Designing a minibinder against a bacterial thioredoxin family protein

The target was a thioredoxin family protein from bacteria, with this sequence: MPTPRIELLWWPGCPSHPRAKTMLAEALREHGLDPERIEARQVLTLEEARAEAFVGSPTIRISGVDIAPPDDPTPALTCRLYFDRDGRPGPLPDPRDLRDALDRAISTA

The binder started as: SSERYRRLVRKYPQQGDALEEARKRFSPAEFEEILRYLEELLEEPGISDAEVESLFQQLKERARRR

Folding the sequences together gives this model.
């Protein structure tokens, strides 16, 4: 079974990235995938954000698709404001959205 | 209505429309939780004007989808 591409893009001005990496690693392990395959990339400048289509930190992409697609795709060096499935705001996407994205990527590979 | 709402409107007067839209679209309990978290992010030392603008734009877009 091919491993889907796993990307974690982050900006150091937003302190949530260690928690994002931990959450991503847990979800990968639950799916039998190796967390060492996470492609973590730091985004430091607006030029880099434009090149990556980075809308804020953290961004998690599975097979090139943002697990919580932004409403506004404008590149930015900022924290993302995520809302979980209960409508609660936070620094990270809902783990259930991550799990569903991994399920889809594995089933279509 | 909350002290937090009044504090945010006073500190970010150009963002009054985003805050009012969110107040109308979310339940009172949801709105208070959102404002608490937003204030935490906005109080981060060294936050730039661009970051502030982005956070309020994100809130506005979420409220419109509510």
């Amino acid at each position: 079974m091919p491993t889907p591409r796993i990307e974690l893009l982050w900006w150091p001005g937003c302190p949530s990235h260690p928690r994002a990496k931990t959450m991503l690693a847990e979800a990968l392990r639950e799916h039998g995938l190796d967390p060492e395959r996470i492609e973590a990339r730091q985004v430091l400048t607006l030029e880099e954000a434009r090149a990556e289509a980075f809308v804020g930190s953290p961004t998690i992409r599975i097979s090139g698709v943002d697990i919580a697609p932004p409403d506004d795709p404008t590149p930015a060096l900022t924290c993302r404001l995520y809302f979980d499935r209960d409508g609660r705001p936070g620094p990270l996407p809902d783990p259930r959205d991550l799990r569903d994205a991994l399920d889809r990527a594995i089933s279509t590979a | 209505s909350s002290e937090r709402y009044r504090r945010l409107v006073r500190k970010y007067p150009q963002q009054g429309d985003a805050l009012e839209e969110a107040r109308k679209r979310f339940s009172p309990a949801e709105f208070e939780e959102i404002l608490r978290y937003l204030e935490e992010l906005l109080e981060e030392p060294g936050i730039s004007d661009a970051e502030v603008e982005s956070l309020f734009q994100q809130l506005k877009e979420r409220a419109r989808r509510r």

All structures and changes in binding described here were computed, and none was measured.

We begin with S54->T/L59->S, in the binder's fourth helix, where S54 rested against target T78 and L59 grazed target L81. Predicted affinity decreased sharply, and the starting design remained the reference. No reliable binding pose emerged, and either replacement could have been responsible.

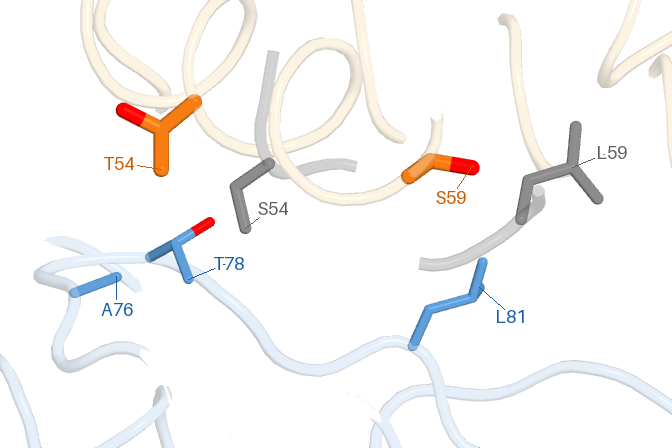
S54->T/L59->S overlaid on the earlier pose near target A76, T78 and L81, with old side chains gray, new ones orange and target residues blue. Throughout, dashed lines are the polar contacts of just the one model drawn; the text follows the consensus of the predictions, so the two can differ.

In the same helix, Q57->S replaced a glutamine that only brushed target D72. This mutant was predicted to bind better and became the reference. The serine formed a hydrogen bond with D72, probably because its short side chain placed a hydroxyl at a suitable distance from the carboxylate.

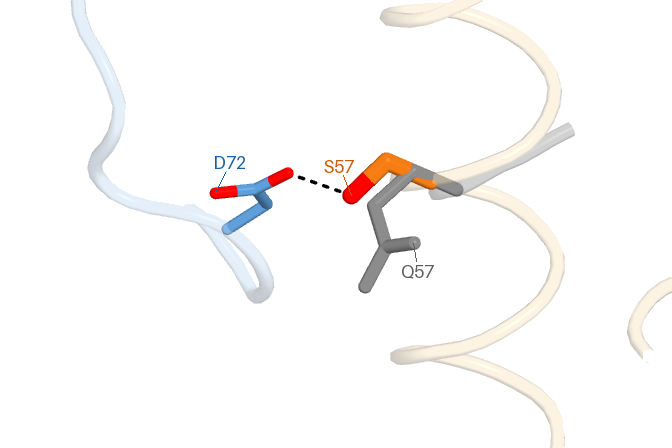
Q57->S beside target D72.

Next came S54->H/L59->W/R62->M. Binder S54 lay against target T78, L59 lightly touched L81, and R62 leaned on F83. The mutant was predicted to bind far worse and was dropped. It had no dependable pose, perhaps because the larger rings crowded the interface.

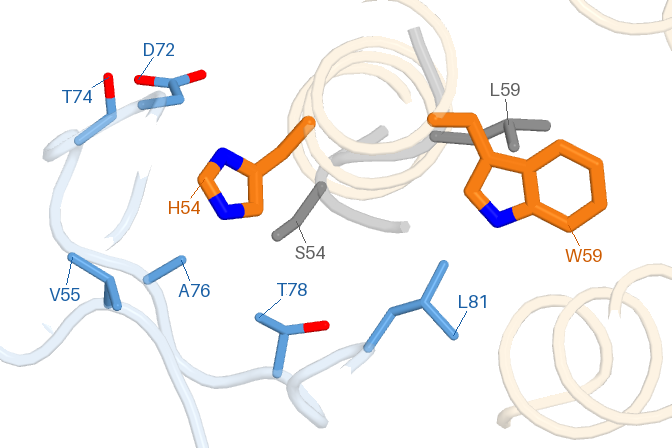
S54->H and L59->W near target A76, T78 and L81.

In the third helix, E33->A removed a glutamate that contacted target R88 and P89 and formed a salt bridge with that arginine. Predicted affinity was essentially unchanged, so the reference stayed. Alanine kept only the P89 contact, suggesting that the salt bridge contributed little overall.

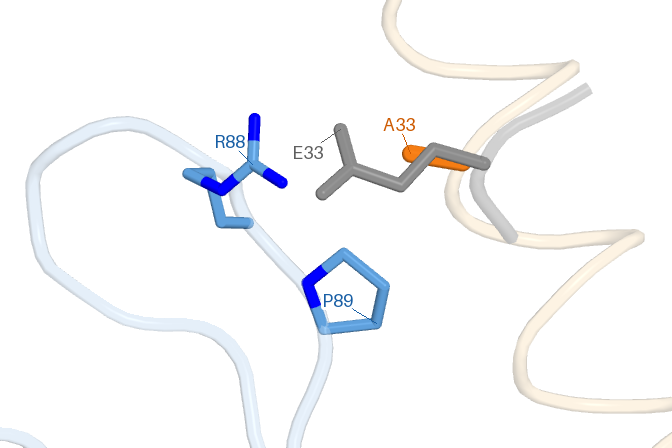
E33->A beside target R88 and P89.

E33->L exchanged that same glutamate, next to target R88 and P89, for leucine. Predicted affinity decreased, and E33 was retained. Leucine touched P89, and binder R62 gained a salt bridge to target D71. Since alanine had also given up R88, the likelier problem was a larger hydrophobic group in a partly polar setting.

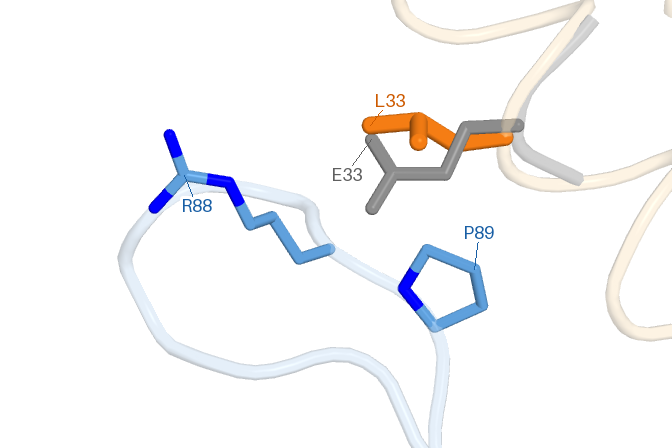
E33->L beside target R88 and P89.

Y37->F/E51->Q involved both helices. Binder Y37 sat against target L81, P89, G90 and P91, and E51 against W11 and T78. There was a large decrease in predicted affinity, and the pair was discarded. Phenylalanine preserved the ring's contacts, while glutamine kept W11 but lost T78. Elsewhere, binder F26 reached target F83 and R62 paired with D71. These modest shifts did not explain so large a loss.

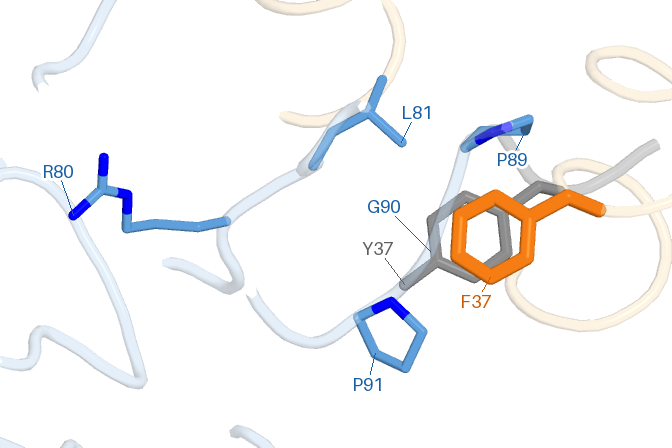
Y37->F among target L81, P89, G90 and P91.

E44->R reversed the charge of a binder loop residue that had no lasting contact with the target. Predicted affinity increased, making this the new reference. Arginine hydrogen-bonded to the backbone of target G13, and binder E51 gained a hydrogen bond to the backbone of target C79. Arginine's reach and its ability to donate hydrogen bonds plausibly suited this target loop.

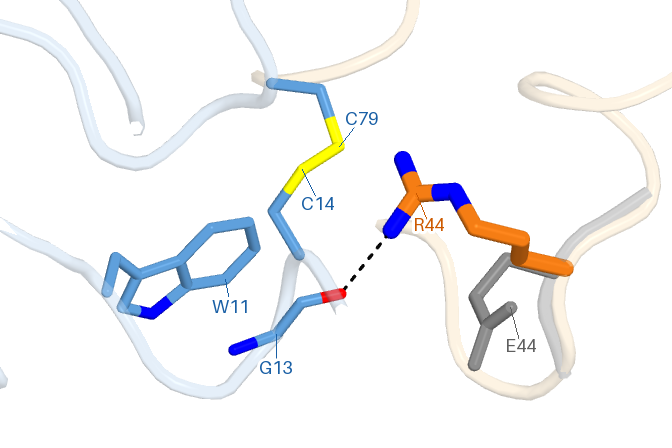
E44->R near target W11, G13, C14 and C79.

S54->H was then tried alone, at the serine resting on target T78. It was predicted to bind much worse and was set aside. Histidine touched target T74, A76 and T78 and hydrogen-bonded to the backbone of target V55. However, binder E51 and Q58 both lost their hydrogen bonds to target C79, and Q58 lost contact with R80. The ring apparently made room for itself at its neighbours' expense.

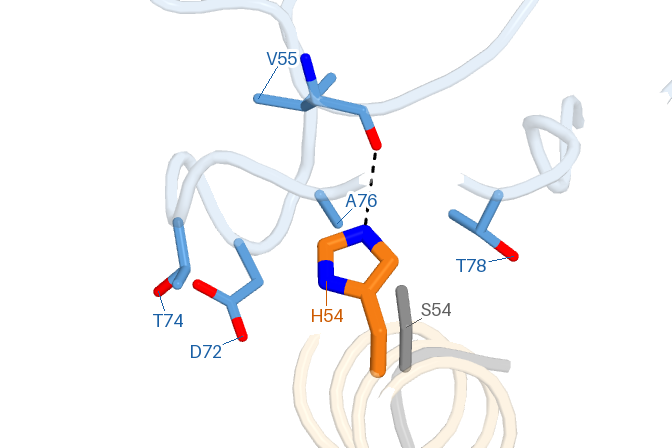
S54->H among target V55, T74, A76 and T78.

Y37->F/E61->A changed the ring lying on target L81 and P89 through P91, together with a fourth-helix glutamate that skimmed target D71 and D72. The mutant was predicted to bind better, and both replacements entered the reference. F37 kept the same partners, A61 settled against both aspartates, and binder R62 gained a salt bridge to D71. Removing a negative charge beside an acidic patch may have relieved repulsion, although E61->A was never tested alone.

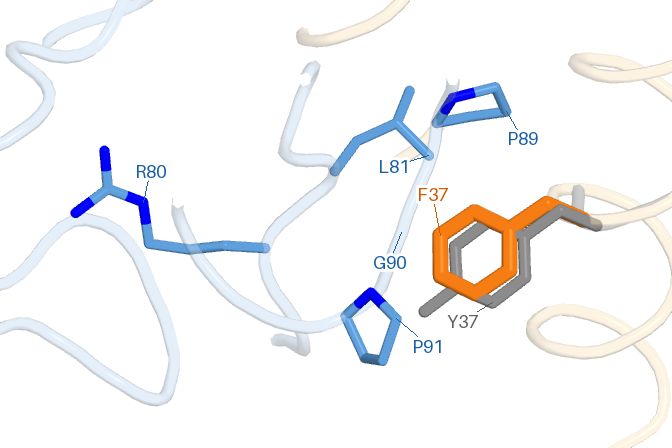
Y37->F against target L81, P89, G90 and P91.

In E30->R/E51->Q, the third-helix E30 had no stable partner, whereas E51 touched target W11 and T78 and bonded to the C79 backbone. Predicted affinity stayed about level, and the reference stood. R30 hydrogen-bonded to the backbone of target D86 and G87, though close to the similarly charged R88, while Q51 lost the C79 bond. A gain and a loss may have cancelled.

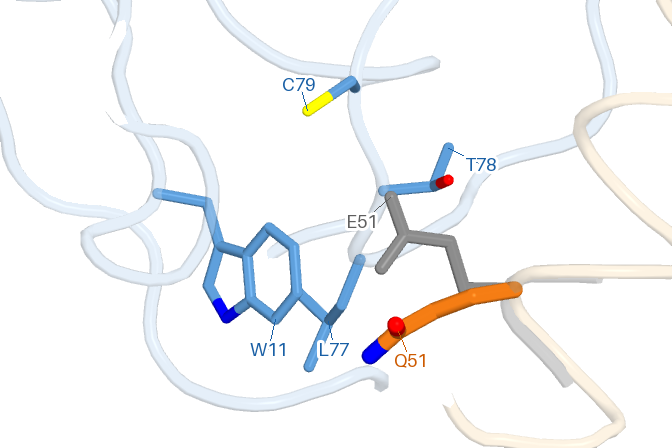
E51->Q near target W11, T78 and C79.

I34->F/R65->K altered a third-helix isoleucine nestled against target F83 and P89, and a loop arginine paired with target D71. Predicted affinity decreased greatly, so neither was kept. Phenylalanine added target L81 and lysine preserved the salt bridge, but binder R62 lost its own bridge to D71. The bulkier ring might have shifted the helices, though the two effects could not be separated.

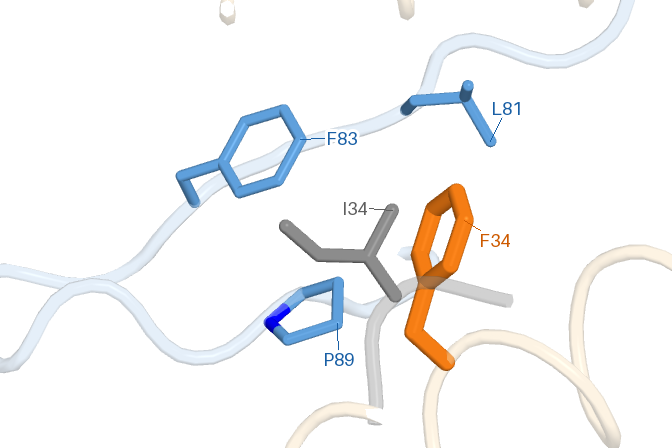
I34->F beside target L81, F83 and P89.

The next mutant was E33->Q/E51->D/R62->W. Binder E33 had paired with target R88, E51 had engaged W11, T78 and C79, and R62 had spanned D71 and F83. It was predicted to bind far worse and went no further. No convincing complex was found. Shortening E51 or replacing the charge of R62 with a large ring could each have contributed.

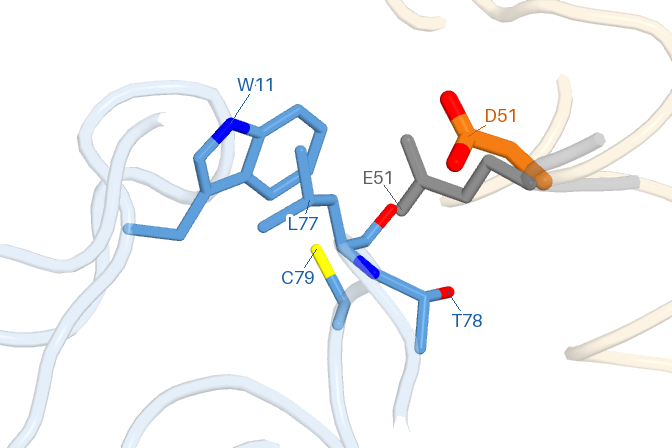
E51->D near target W11, T78 and C79.

L41->V/S54->V/S57->T replaced a third-helix leucine touching target C79 and the serines that met target T78 and D72. A steep decrease in predicted affinity left the reference in place. The binder could not be positioned reliably. All the new side chains branch close to the backbone, which may have suited neither the helices nor the available space.

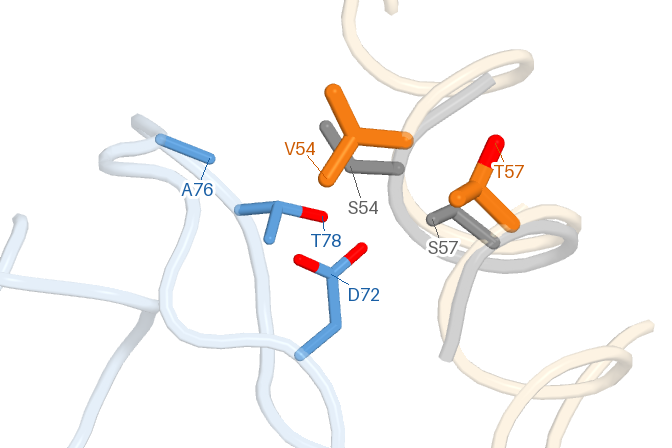
S54->V and S57->T near target D72, A76 and T78.

With R44->F/S57->K/A61->N, the affected contacts were the hydrogen bonds from R44 to target G13 and from S57 to D72, and the fit of A61 against D71 and D72. This mutant was predicted to bind much worse and was not retained. F44 touched target G13 and P15 without the hydrogen bond, K57 formed a salt bridge with D72, and N61 had no persistent contact. The new charge pair seemingly could not offset the losses.

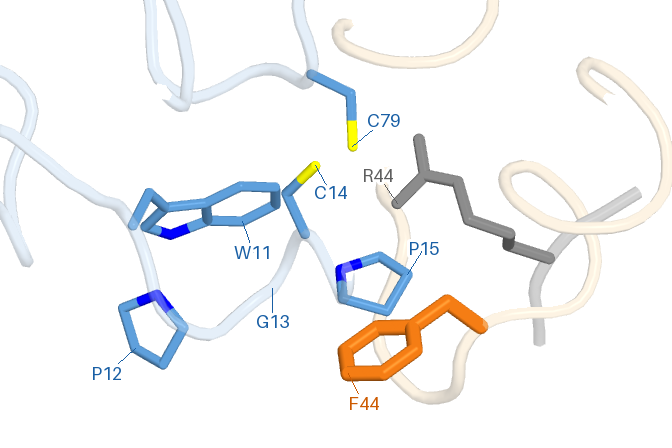
R44->F near target G13, C14 and P15.

E3->P/E30->R/I47->V changed residues in the first helix, third helix and a loop, none in regular contact with the target. Predicted affinity increased, and the mutant became the reference. P3 and V47 stayed off the interface, while R30 again bonded to the backbone of target D86 and G87 and lay against G87 and R88. Binder R44 gained contact with target C79 and L59 with L81, while E33 lost its salt bridge. R30 offered the most direct explanation, but indirect help from the other replacements remained possible.

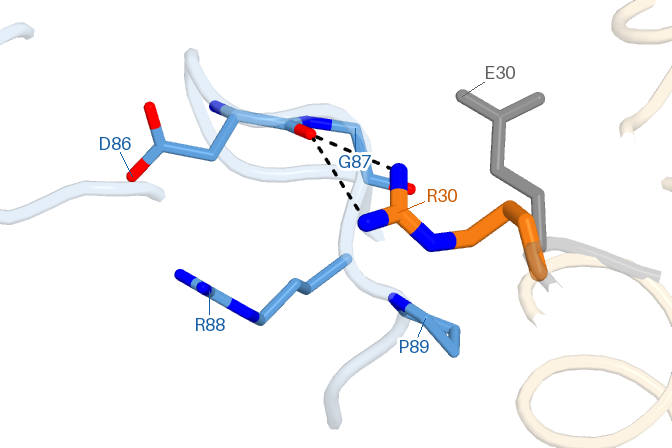
E30->R beside target D86, G87 and R88.

In F37->T/L55->Y/Q58->V, binder F37 had covered target L81 and P89 through P91. In the fourth helix, L55 had grazed target T78, C79 and L81, and Q58 had touched R80 and bonded to the backbone of C79 and L81. Predicted affinity decreased sharply, and the reference held. T37 kept only P89, valine could not make the glutamine's hydrogen bonds, and binder R44 and E51 lost their backbone bonds too. New hydrogen bonds from Y55 to target T78 and C79 apparently fell short of compensating.

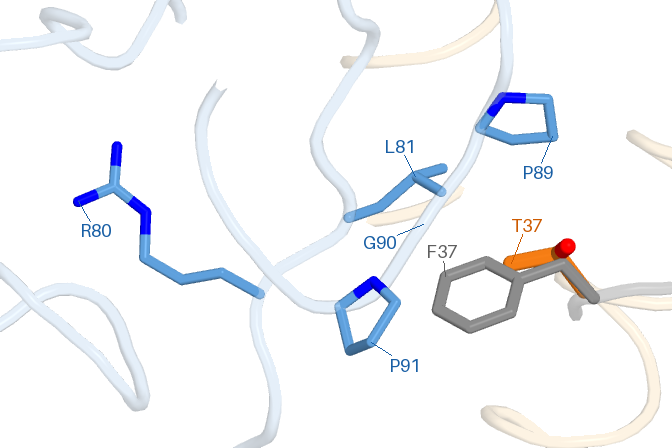
F37->T among target L81, P89, G90 and P91.

The best design therefore carried E3->P/E30->R/Y37->F/E44->R/I47->V/Q57->S/E61->A and was predicted to bind far better than the start, in a confidently modelled complex. Its sequence was: SSPRYRRLVRKYPQQGDALEEARKRFSPARFEEILRFLEELLERPGVSDAEVESLFSQLKARARRR

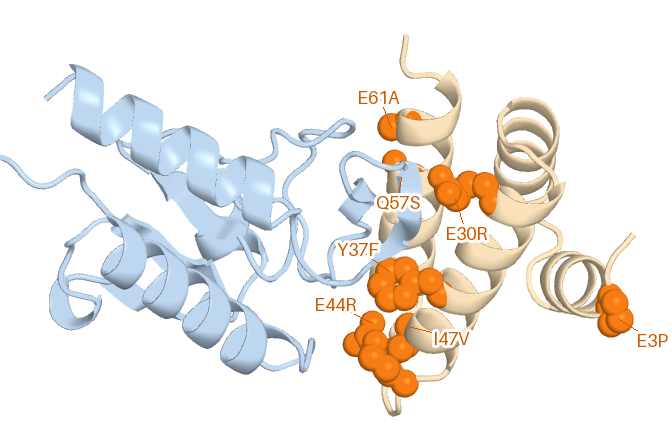
The final complex, with the target pale blue, the binder pale orange and side chains that differ from the start as orange spheres.

So what did this target want? The predictions favored a hydrophobic centre, with binder I34 and an aromatic ring at 37 covering the patch around target L81, F83 and P89. Around it, they favored long polar side chains that reached the target's backbone: binder Q58 to C79 and L81, E51 to C79, R44 to G13, and probably R30 to D86 and G87. Opposite the target's acidic D71 and D72, the preferred arrangement was small, uncharged residues at 57 and 61, backed by arginines at 62 and 65.

The predictions also favored keeping serine at binder position 54, since every mutant that enlarged it fared far worse, although only histidine was tested alone. Position 33 tolerated alanine, but leucine was disfavored, as were combinations that put large rings at 34, 44, 55, 59 or 62. Above all, the predictions argued against gaining extra contacts at the cost of existing hydrogen bonds to the target's backbone.